Scientist: An arginine sits in a loop of our target, a nuclear transport factor 2 family protein from Gammaproteobacteria. The binder is a nanobody, numbered sequentially rather than by an antibody scheme.

The target reads: MSLEQRIARLEALEAIRQLKHRYLNACDLKQTEDIADCFAEGEVLIDYGPLGVFRERDSFVALYRELACHARVIDLHHGANPEIELLSEDEAQGRWALWYFNLDGETGATRQLGGFYQDRYRRVGGQWKIVATCFAAHSEVTRS

The starting nanobody reads: EVQLVESGGGLVQAGGSLRLSCVASGINIKGRAMAWYRQPPGNERDWVATIAGKLIFYADSVKGRFTVSRDNAKNTLYLQMNSLEPEDTATYYCWDYQDRIWGQGTLVTVSS

Co-folded model of the target and the binder:
Amino acid sequence: MSLEQRIARLEALEAIRQLKHRYLNACDLKQTEDIADCFAEGEVLIDYGPLGVFRERDSFVALYRELACHARVIDLHHGANPEIELLSEDEAQGRWALWYFNLDGETGATRQLGGFYQDRYRRVGGQWKIVATCFAAHSEVTRS
Amino acid sequence: EVQLVESGGGLVQAGGSLRLSCVASGINIKGRAMAWYRQPPGNERDWVATIAGKLIFYADSVKGRFTVSRDNAKNTLYLQMNSLEPEDTATYYCWDYQDRIWGQGTLVTVSS
Repeated sequence: MSLEQRIARLEALEAIRQLKHRYLNACDLKQTEDIADCFAEGEVLIDYGPLGVFRERDSFVALYRELACHARVIDLHHGANPEIELLSEDEAQGRWALWYFNLDGETGATRQLGGFYQDRYRRVGGQWKIVATCFAAHSEVTRS
Repeated sequence: EVQLVESGGGLVQAGGSLRLSCVASGINIKGRAMAWYRQPPGNERDWVATIAGKLIFYADSVKGRFTVSRDNAKNTLYLQMNSLEPEDTATYYCWDYQDRIWGQGTLVTVSS
């Protein structure tokens, strides 16, 4: 493996980490156009359990806007411990732990969710995009 | 207190139709994000459909056969189920995303 190939692999891994962080930050900051831009156009898989299953990005983003884009919904998603595997120059997969915190701005109630994302990524036009993301919850605690 | 009460389940022959109702109290359902789920016997709870504002989404297995609607005056969410198949046999639940409240469920049995 050439030095150039080794550097390209490291750059891809970092780009994928930044992609996932950008997605989670956009969700927390309610930047719905930025959320959409993290996903590929066309067919994707978004499987979020109780939230539902979506096969294209705009349907998910529209629902996200209705559910989360209110001052009452105060979210923080911490994705951590990524295990990212490059499958080719243009395809990758990753597993991320999630710690999620929610504060209800009207009642003061809090909710924490722990779980894992299983993601797939594809490089399109020089940019990495999410083509599949599946979340499985492991724990949940609600405090009022 | 927030309550969701499902009704309208029963026994129906394959190819038949049923309409399920979910009457809400303690909340106003207008515009609210709500869903239908189902739990087949011996299986996990599966998502069926979500309604939020003007948006409605369906699981692939029910698209074209099931329709979600709501009657704001009656504070009631509906699931119209057409062309029922034996695989649709399940207990059906209404879900409220904001308060994370389930109803108690209504059993639908589809005979062949």

Colleague: Every structure and binding effect here is computed, not measured.

Scientist: In the first round, is the binder improved by alanine 33 to methionine in CDR1, with tyrosine 97 to phenylalanine in CDR3?

Colleague: It appears not; predicted binding worsens. Neither version settles into a reliable pose, so contacts cannot say why. We keep the starting design.

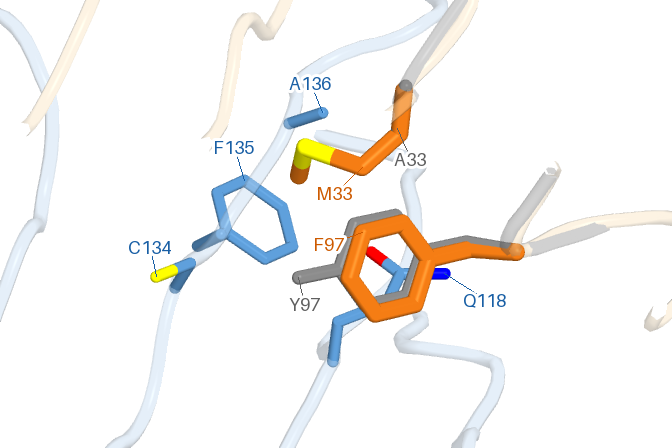
Alanine 33 to methionine and tyrosine 97 to phenylalanine near target Gln118, Cys134, Phe135 and Ala136, with the old binder overlaid on the new pose (old side chains gray, new orange, target blue). Only one of the repeated predictions is pictured each time, with dashes for its possible hydrogen bonds; the description keeps to bonds found in a majority of the models.

Scientist: Is glutamine 98 to methionine, in CDR3, likely to harm binding?

Colleague: No, it is predicted to help, and this becomes the best design so far. A credible pose emerges, with Met98 against that loop arginine, the target's Arg72. Methionine's flexible, nonpolar side chain probably suits the hydrocarbon stretch below arginine's charged tip.

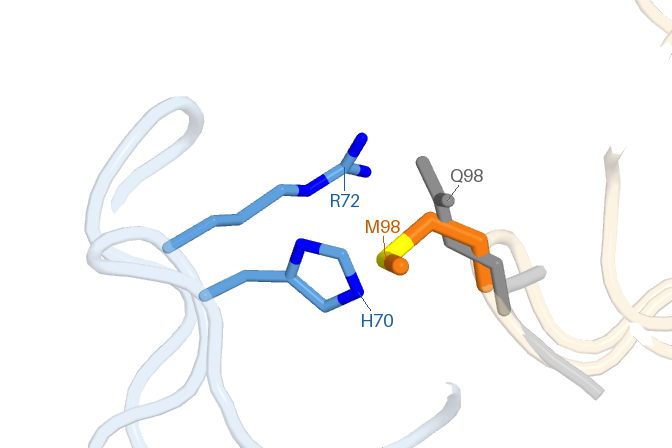
Glutamine 98 to methionine, with target His70 and Arg72.

Scientist: Would glycine 53 to threonine with phenylalanine 57 to tyrosine, both in CDR2, mature affinity?

Colleague: No, they erode predicted affinity and are dropped. Gly53 grazes the target's Glu66, and Phe57 rests on its Phe54, Ser59 and Leu63; the variant has no dependable pose. Either added bulk at 53 or a hydroxyl on that mostly greasy patch could be responsible.

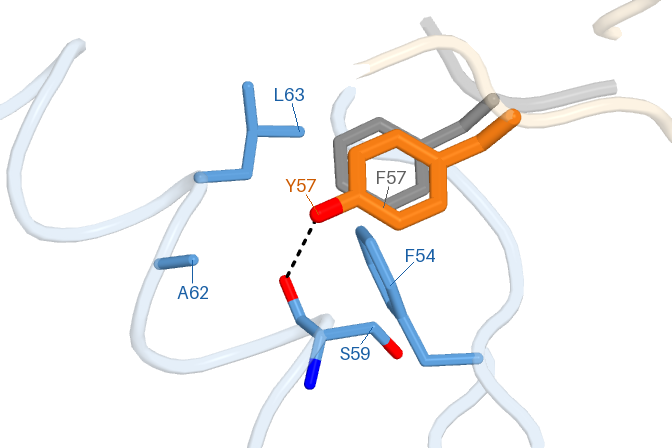
Phenylalanine 57 to tyrosine, with target Phe54, Ser59, Ala62 and Leu63.

Scientist: Is phenylalanine 57 to asparagine, with aspartate 99 to phenylalanine in CDR3, bad news for binding?

Colleague: Yes, very bad news in the prediction, so neither stays. The pair removes both the ring at 57 and Asp99's salt bridge to the target's Arg72, and the pose becomes uncertain. We cannot tell which loss matters more.

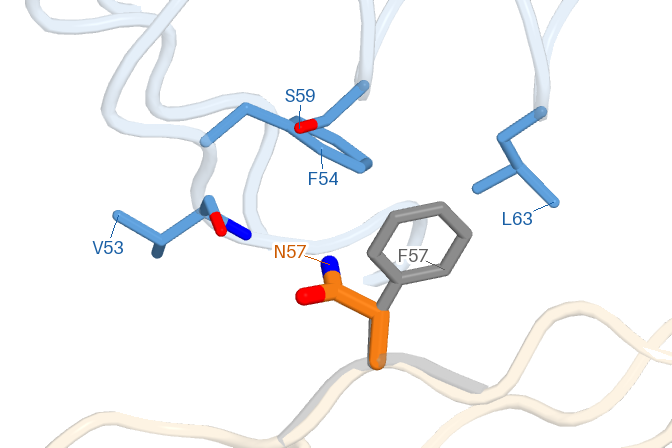
Phenylalanine 57 to asparagine, overlaid on the earlier pose, with target Val53, Phe54, Ser59 and Leu63.

Scientist: How do tyrosine 97 to isoleucine and arginine 100 to glutamine, both in CDR3, change affinity?

Colleague: They probably lower it greatly, and we discard them. Tyr97 lies on the target's Leu67, while the binder's Arg100 pairs with target Glu140 and leans on target Arg111 despite their like charges. With both replaced, no convincing pose remains.

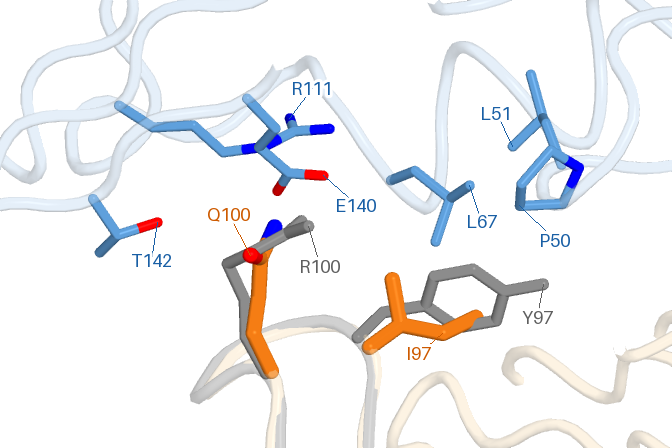
Tyrosine 97 to isoleucine and arginine 100 to glutamine, overlaid on the earlier pose, with target Pro50, Leu51, Leu67, Arg111, Glu140 and Thr142.

Scientist: Is the binder improved by lysine 30 to isoleucine and alanine 33 to glycine, in CDR1?

Colleague: It appears so, by a large predicted margin, and both carry forward. Position 30 has no lasting contact either way. Ala33 presses on the target's Leu67, whereas Gly33 only brushes it, and Met98 gains target His70. Losing a methyl group may let the binder seat better, though the change at 30 could also contribute.

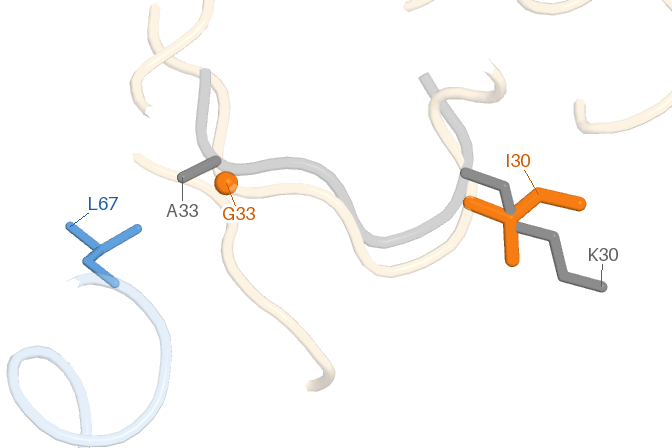
Lysine 30 to isoleucine and alanine 33 to glycine, with target Leu67.

Scientist: Are isoleucine 29 to phenylalanine and arginine 32 to asparagine, also in CDR1, likely to be harmful?

Colleague: No, they are predicted to be beneficial, giving a new best design so far. Arg32 sits near the target's Arg72, so neutral asparagine plausibly relieves repulsion. Neither new residue touches the target steadily, and their effects cannot be separated. Elsewhere, Asp99 gains a backbone hydrogen bond to target Arg111, and the binder's Arg100 gains a hydrogen bond to the target's Tyr100.

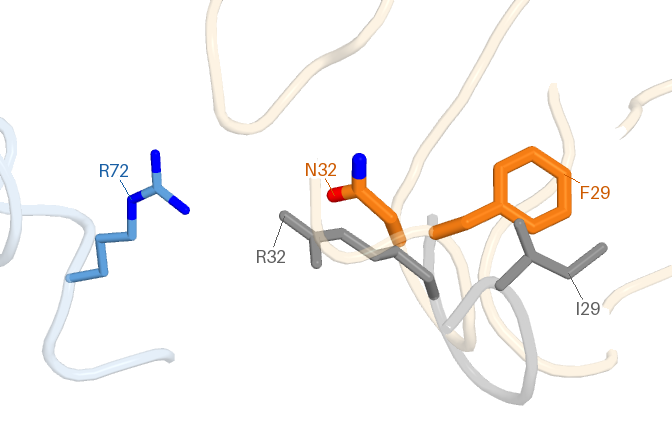
Isoleucine 29 to phenylalanine and arginine 32 to asparagine, with target Arg72.

Scientist: Would asparagine 28 to histidine, in CDR1, count as affinity maturation?

Colleague: No, predicted affinity stays about flat, so we keep Asn28. It has no stable contact, and histidine only skims the target's Arg72 and Glu106, presumably too lightly to matter.

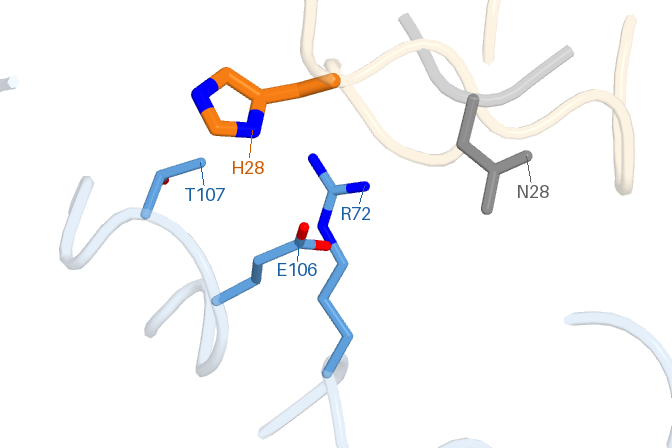
Asparagine 28 to histidine, with the old binder overlaid on the new pose, near target Arg72, Glu106 and Thr107.

Scientist: Is phenylalanine 57 to isoleucine, with tyrosine 97 to valine, bad news?

Colleague: Yes, predicted binding is far worse, and both are rejected. On the target, Ile57 keeps Phe54 but loses Ser59 and Leu63, while Val97 keeps Leu67 but loses Leu51. The binder's Leu55 picks up Leu63, but the hydrogen bonds from Asp99 and Arg100 disappear. These branched side chains are hydrophobic, yet seem too small to replace rings.

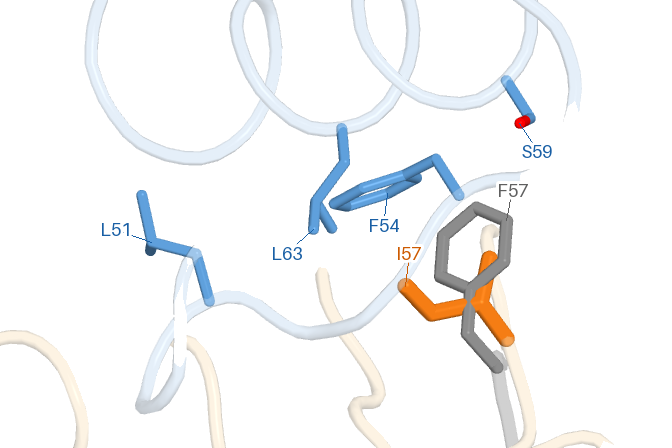
Phenylalanine 57 to isoleucine, with target Leu51, Phe54, Ser59 and Leu63.

Scientist: How does arginine 100 to glycine change affinity?

Colleague: It probably leaves it about unchanged, and Arg100 stays. Glycine gives up the bond to target Tyr100 and barely reaches target Arg111 and Glu140, but also removes a positive charge beside Arg111. Other contacts shift: the binder's Trp47 and Thr50 gain target Pro50, Met98 trades His70 for Asp104, Ala52 leaves Glu66, and Asp99 loses its salt bridge. Gains and losses may cancel.

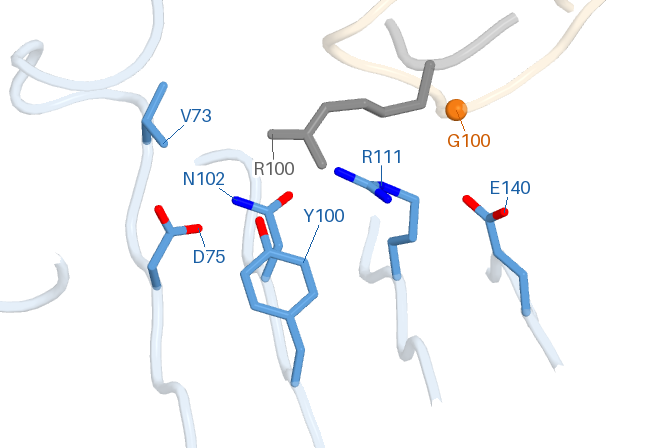
Arginine 100 to glycine, with target Val73, Asp75, Tyr100, Asn102, Arg111 and Glu140.

Scientist: Is the binder improved by leucine 55 to valine, in CDR2, with arginine 100 to histidine?

Colleague: It appears not; predicted binding worsens sharply, so neither is kept. Val55 retains leucine's contact with target Ala62 and adds Glu66. His100 still lies against target Arg111, but the bond to target Tyr100 goes, as does Asp99's backbone bond. That suggests trouble in CDR3, without clearing the valine.

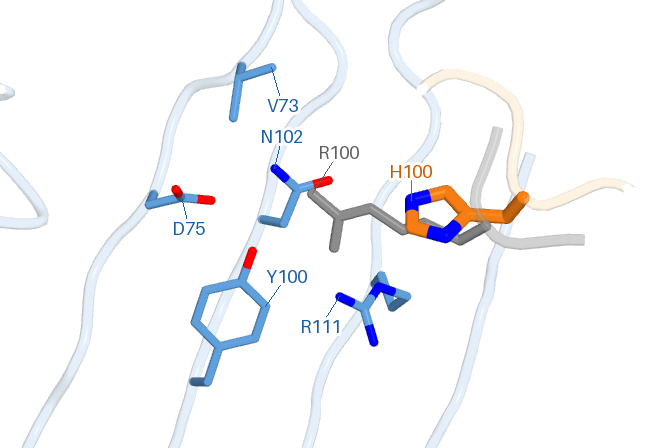
Arginine 100 to histidine, with target Val73, Asp75, Tyr100, Asn102 and Arg111.

Scientist: Is methionine 98 to glutamate likely to be harmful?

Colleague: Yes, severely so in the prediction, and Met98 remains. It nestles against the target's His70, Arg72 and Val73, whereas glutamate yields no trustworthy pose. An acid looks attractive beside arginine, but with glutamine also inferior, this spot seems to want nonpolar packing.

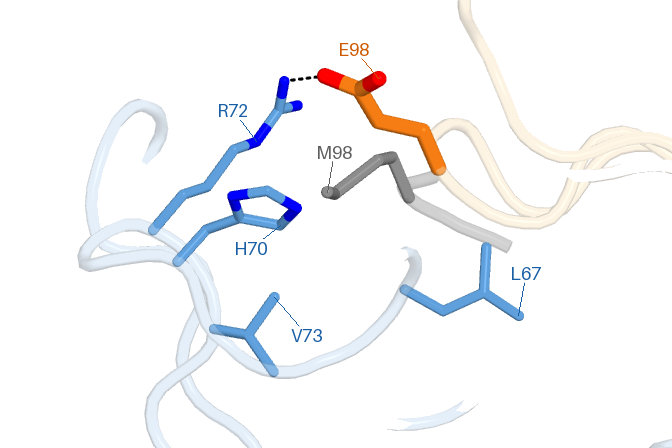
Methionine 98 to glutamate, with target Leu67, His70, Arg72 and Val73.

Scientist: Would phenylalanine 57 to serine mature affinity?

Colleague: No, it strongly erodes predicted affinity and is dropped. Serine holds none of the ring's contacts with target Phe54, Ser59 and Leu63, and Leu55 reaching Leu63 does not compensate. As a lone change, it shows how much the modelled interface depends on Phe57.

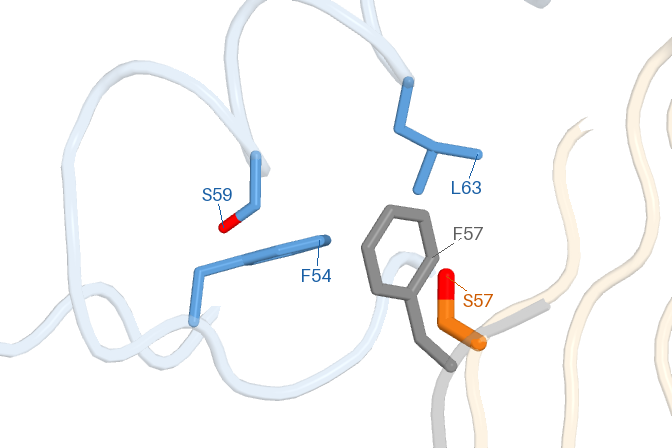
Phenylalanine 57 to serine, with target Phe54, Ser59 and Leu63.

Scientist: Is phenylalanine 57 to isoleucine, with aspartate 99 to glutamine, bad news?

Colleague: Yes, the predicted loss is large, and we keep neither. Ile57 again holds only the target's Phe54. Gln99 merely grazes target Arg72, without the salt bridge or the backbone bond to Arg111. Escaping the like charge of target Asp104 apparently cannot offset the combined losses.

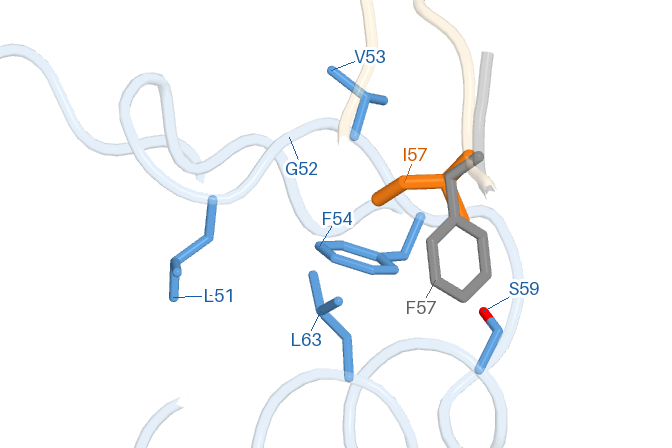
Phenylalanine 57 to isoleucine, with target Leu51, Gly52, Val53, Phe54, Ser59 and Leu63.

Scientist: How does arginine 100 to glutamine change affinity on its own?

Colleague: It probably lowers it substantially, so Arg100 stays. Glutamine lies against target Arg111 and hydrogen-bonds to it, but the bond to target Tyr100 and Asp99's backbone bond both vanish. Glycine also loses Tyr100 at no evident cost, so the backbone bond may matter more: it survives with glycine and fails in both the glutamine and histidine variants.

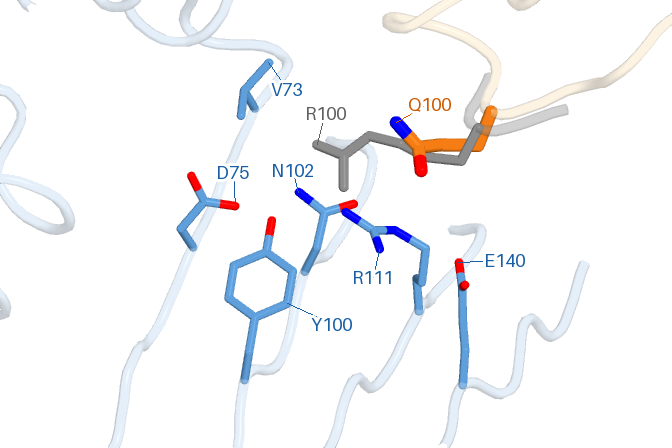
Arginine 100 to glutamine, with target Val73, Asp75, Tyr100, Asn102, Arg111 and Glu140.

Scientist: Is the binder improved by glycine 33 to valine with leucine 55 to tyrosine?

Colleague: It appears not; predicted binding is much worse, and both are discarded. Gly33 and Leu55 face a target helix, at Leu67 and Ala62 respectively, and the variant cannot be placed reliably. Either larger side chain might crowd that helix.

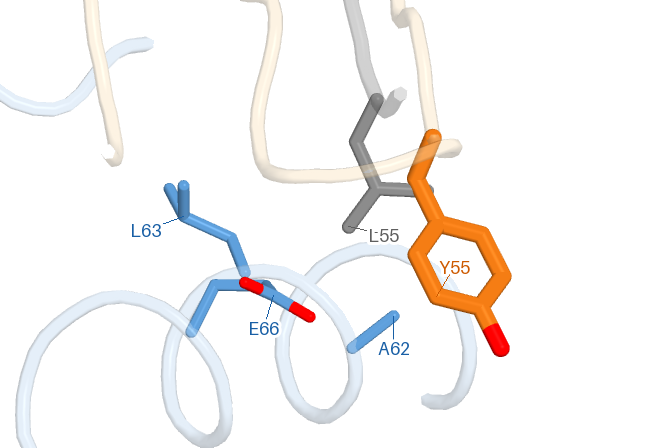
Leucine 55 to tyrosine, with target Ala62, Leu63 and Glu66.

Scientist: Is tyrosine 97 to threonine likely to be harmful?

Colleague: Yes, it is predicted to be very harmful, so Tyr97 stays. Tyrosine spans the target's Leu51 and Leu67, while threonine scarcely reaches Leu67. The hydrogen bonds from Asp99 and Arg100 go too, suggesting that the ring both covers the leucines and positions the rest of CDR3.

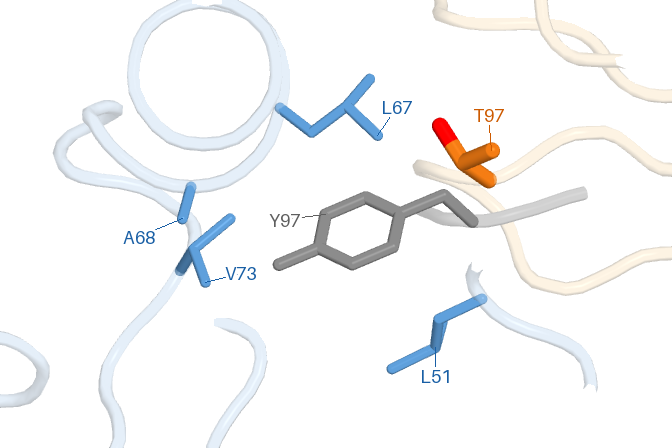
Tyrosine 97 to threonine, with target Leu51, Leu67, Ala68 and Val73.

Scientist: Which design comes out best overall?

Colleague: The one from round seven, carrying Phe29, Ile30, Asn32, Gly33 and Met98. It is predicted to bind far better than the start, though its modelled interface is only moderately certain.

Its sequence is: EVQLVESGGGLVQAGGSLRLSCVASGINFIGNGMAWYRQPPGNERDWVATIAGKLIFYADSVKGRFTVSRDNAKNTLYLQMNSLEPEDTATYYCWDYMDRIWGQGTLVTVSS

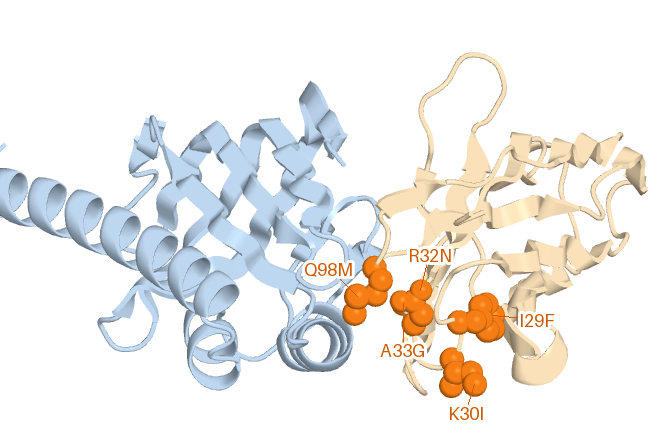
The final complex, with the target pale blue, the binder pale orange and side chains that differ from the start as orange spheres.

Scientist: So what does this target want from a binder?

Colleague: The predictions favor nonpolar packing at three binder positions: phenylalanine at 57 on target Phe54, Ser59 and Leu63; tyrosine at 97 across Leu51 and Leu67; and methionine at 98 against His70, Arg72 and Val73. Beside them, they favor Asp99, with its salt bridge to target Arg72 and backbone bond to Arg111, although it is never changed alone. Position 100 takes arginine or glycine.

Further support, not tested by any change, comes from the binder's Tyr37 and Trp95 on target Pro50, Trp47 on Gly52 and Val53, Thr50 and Ala52 on the helix, and Asp60 paired with Arg55.

The predictions argue against small or polar replacements for the two rings, glutamate or glutamine at 98, and glutamine at 100. More tentatively, since those changes come in pairs, they favor keeping position 33 tiny, leucine at 55, and positive charge away from the target's Arg72.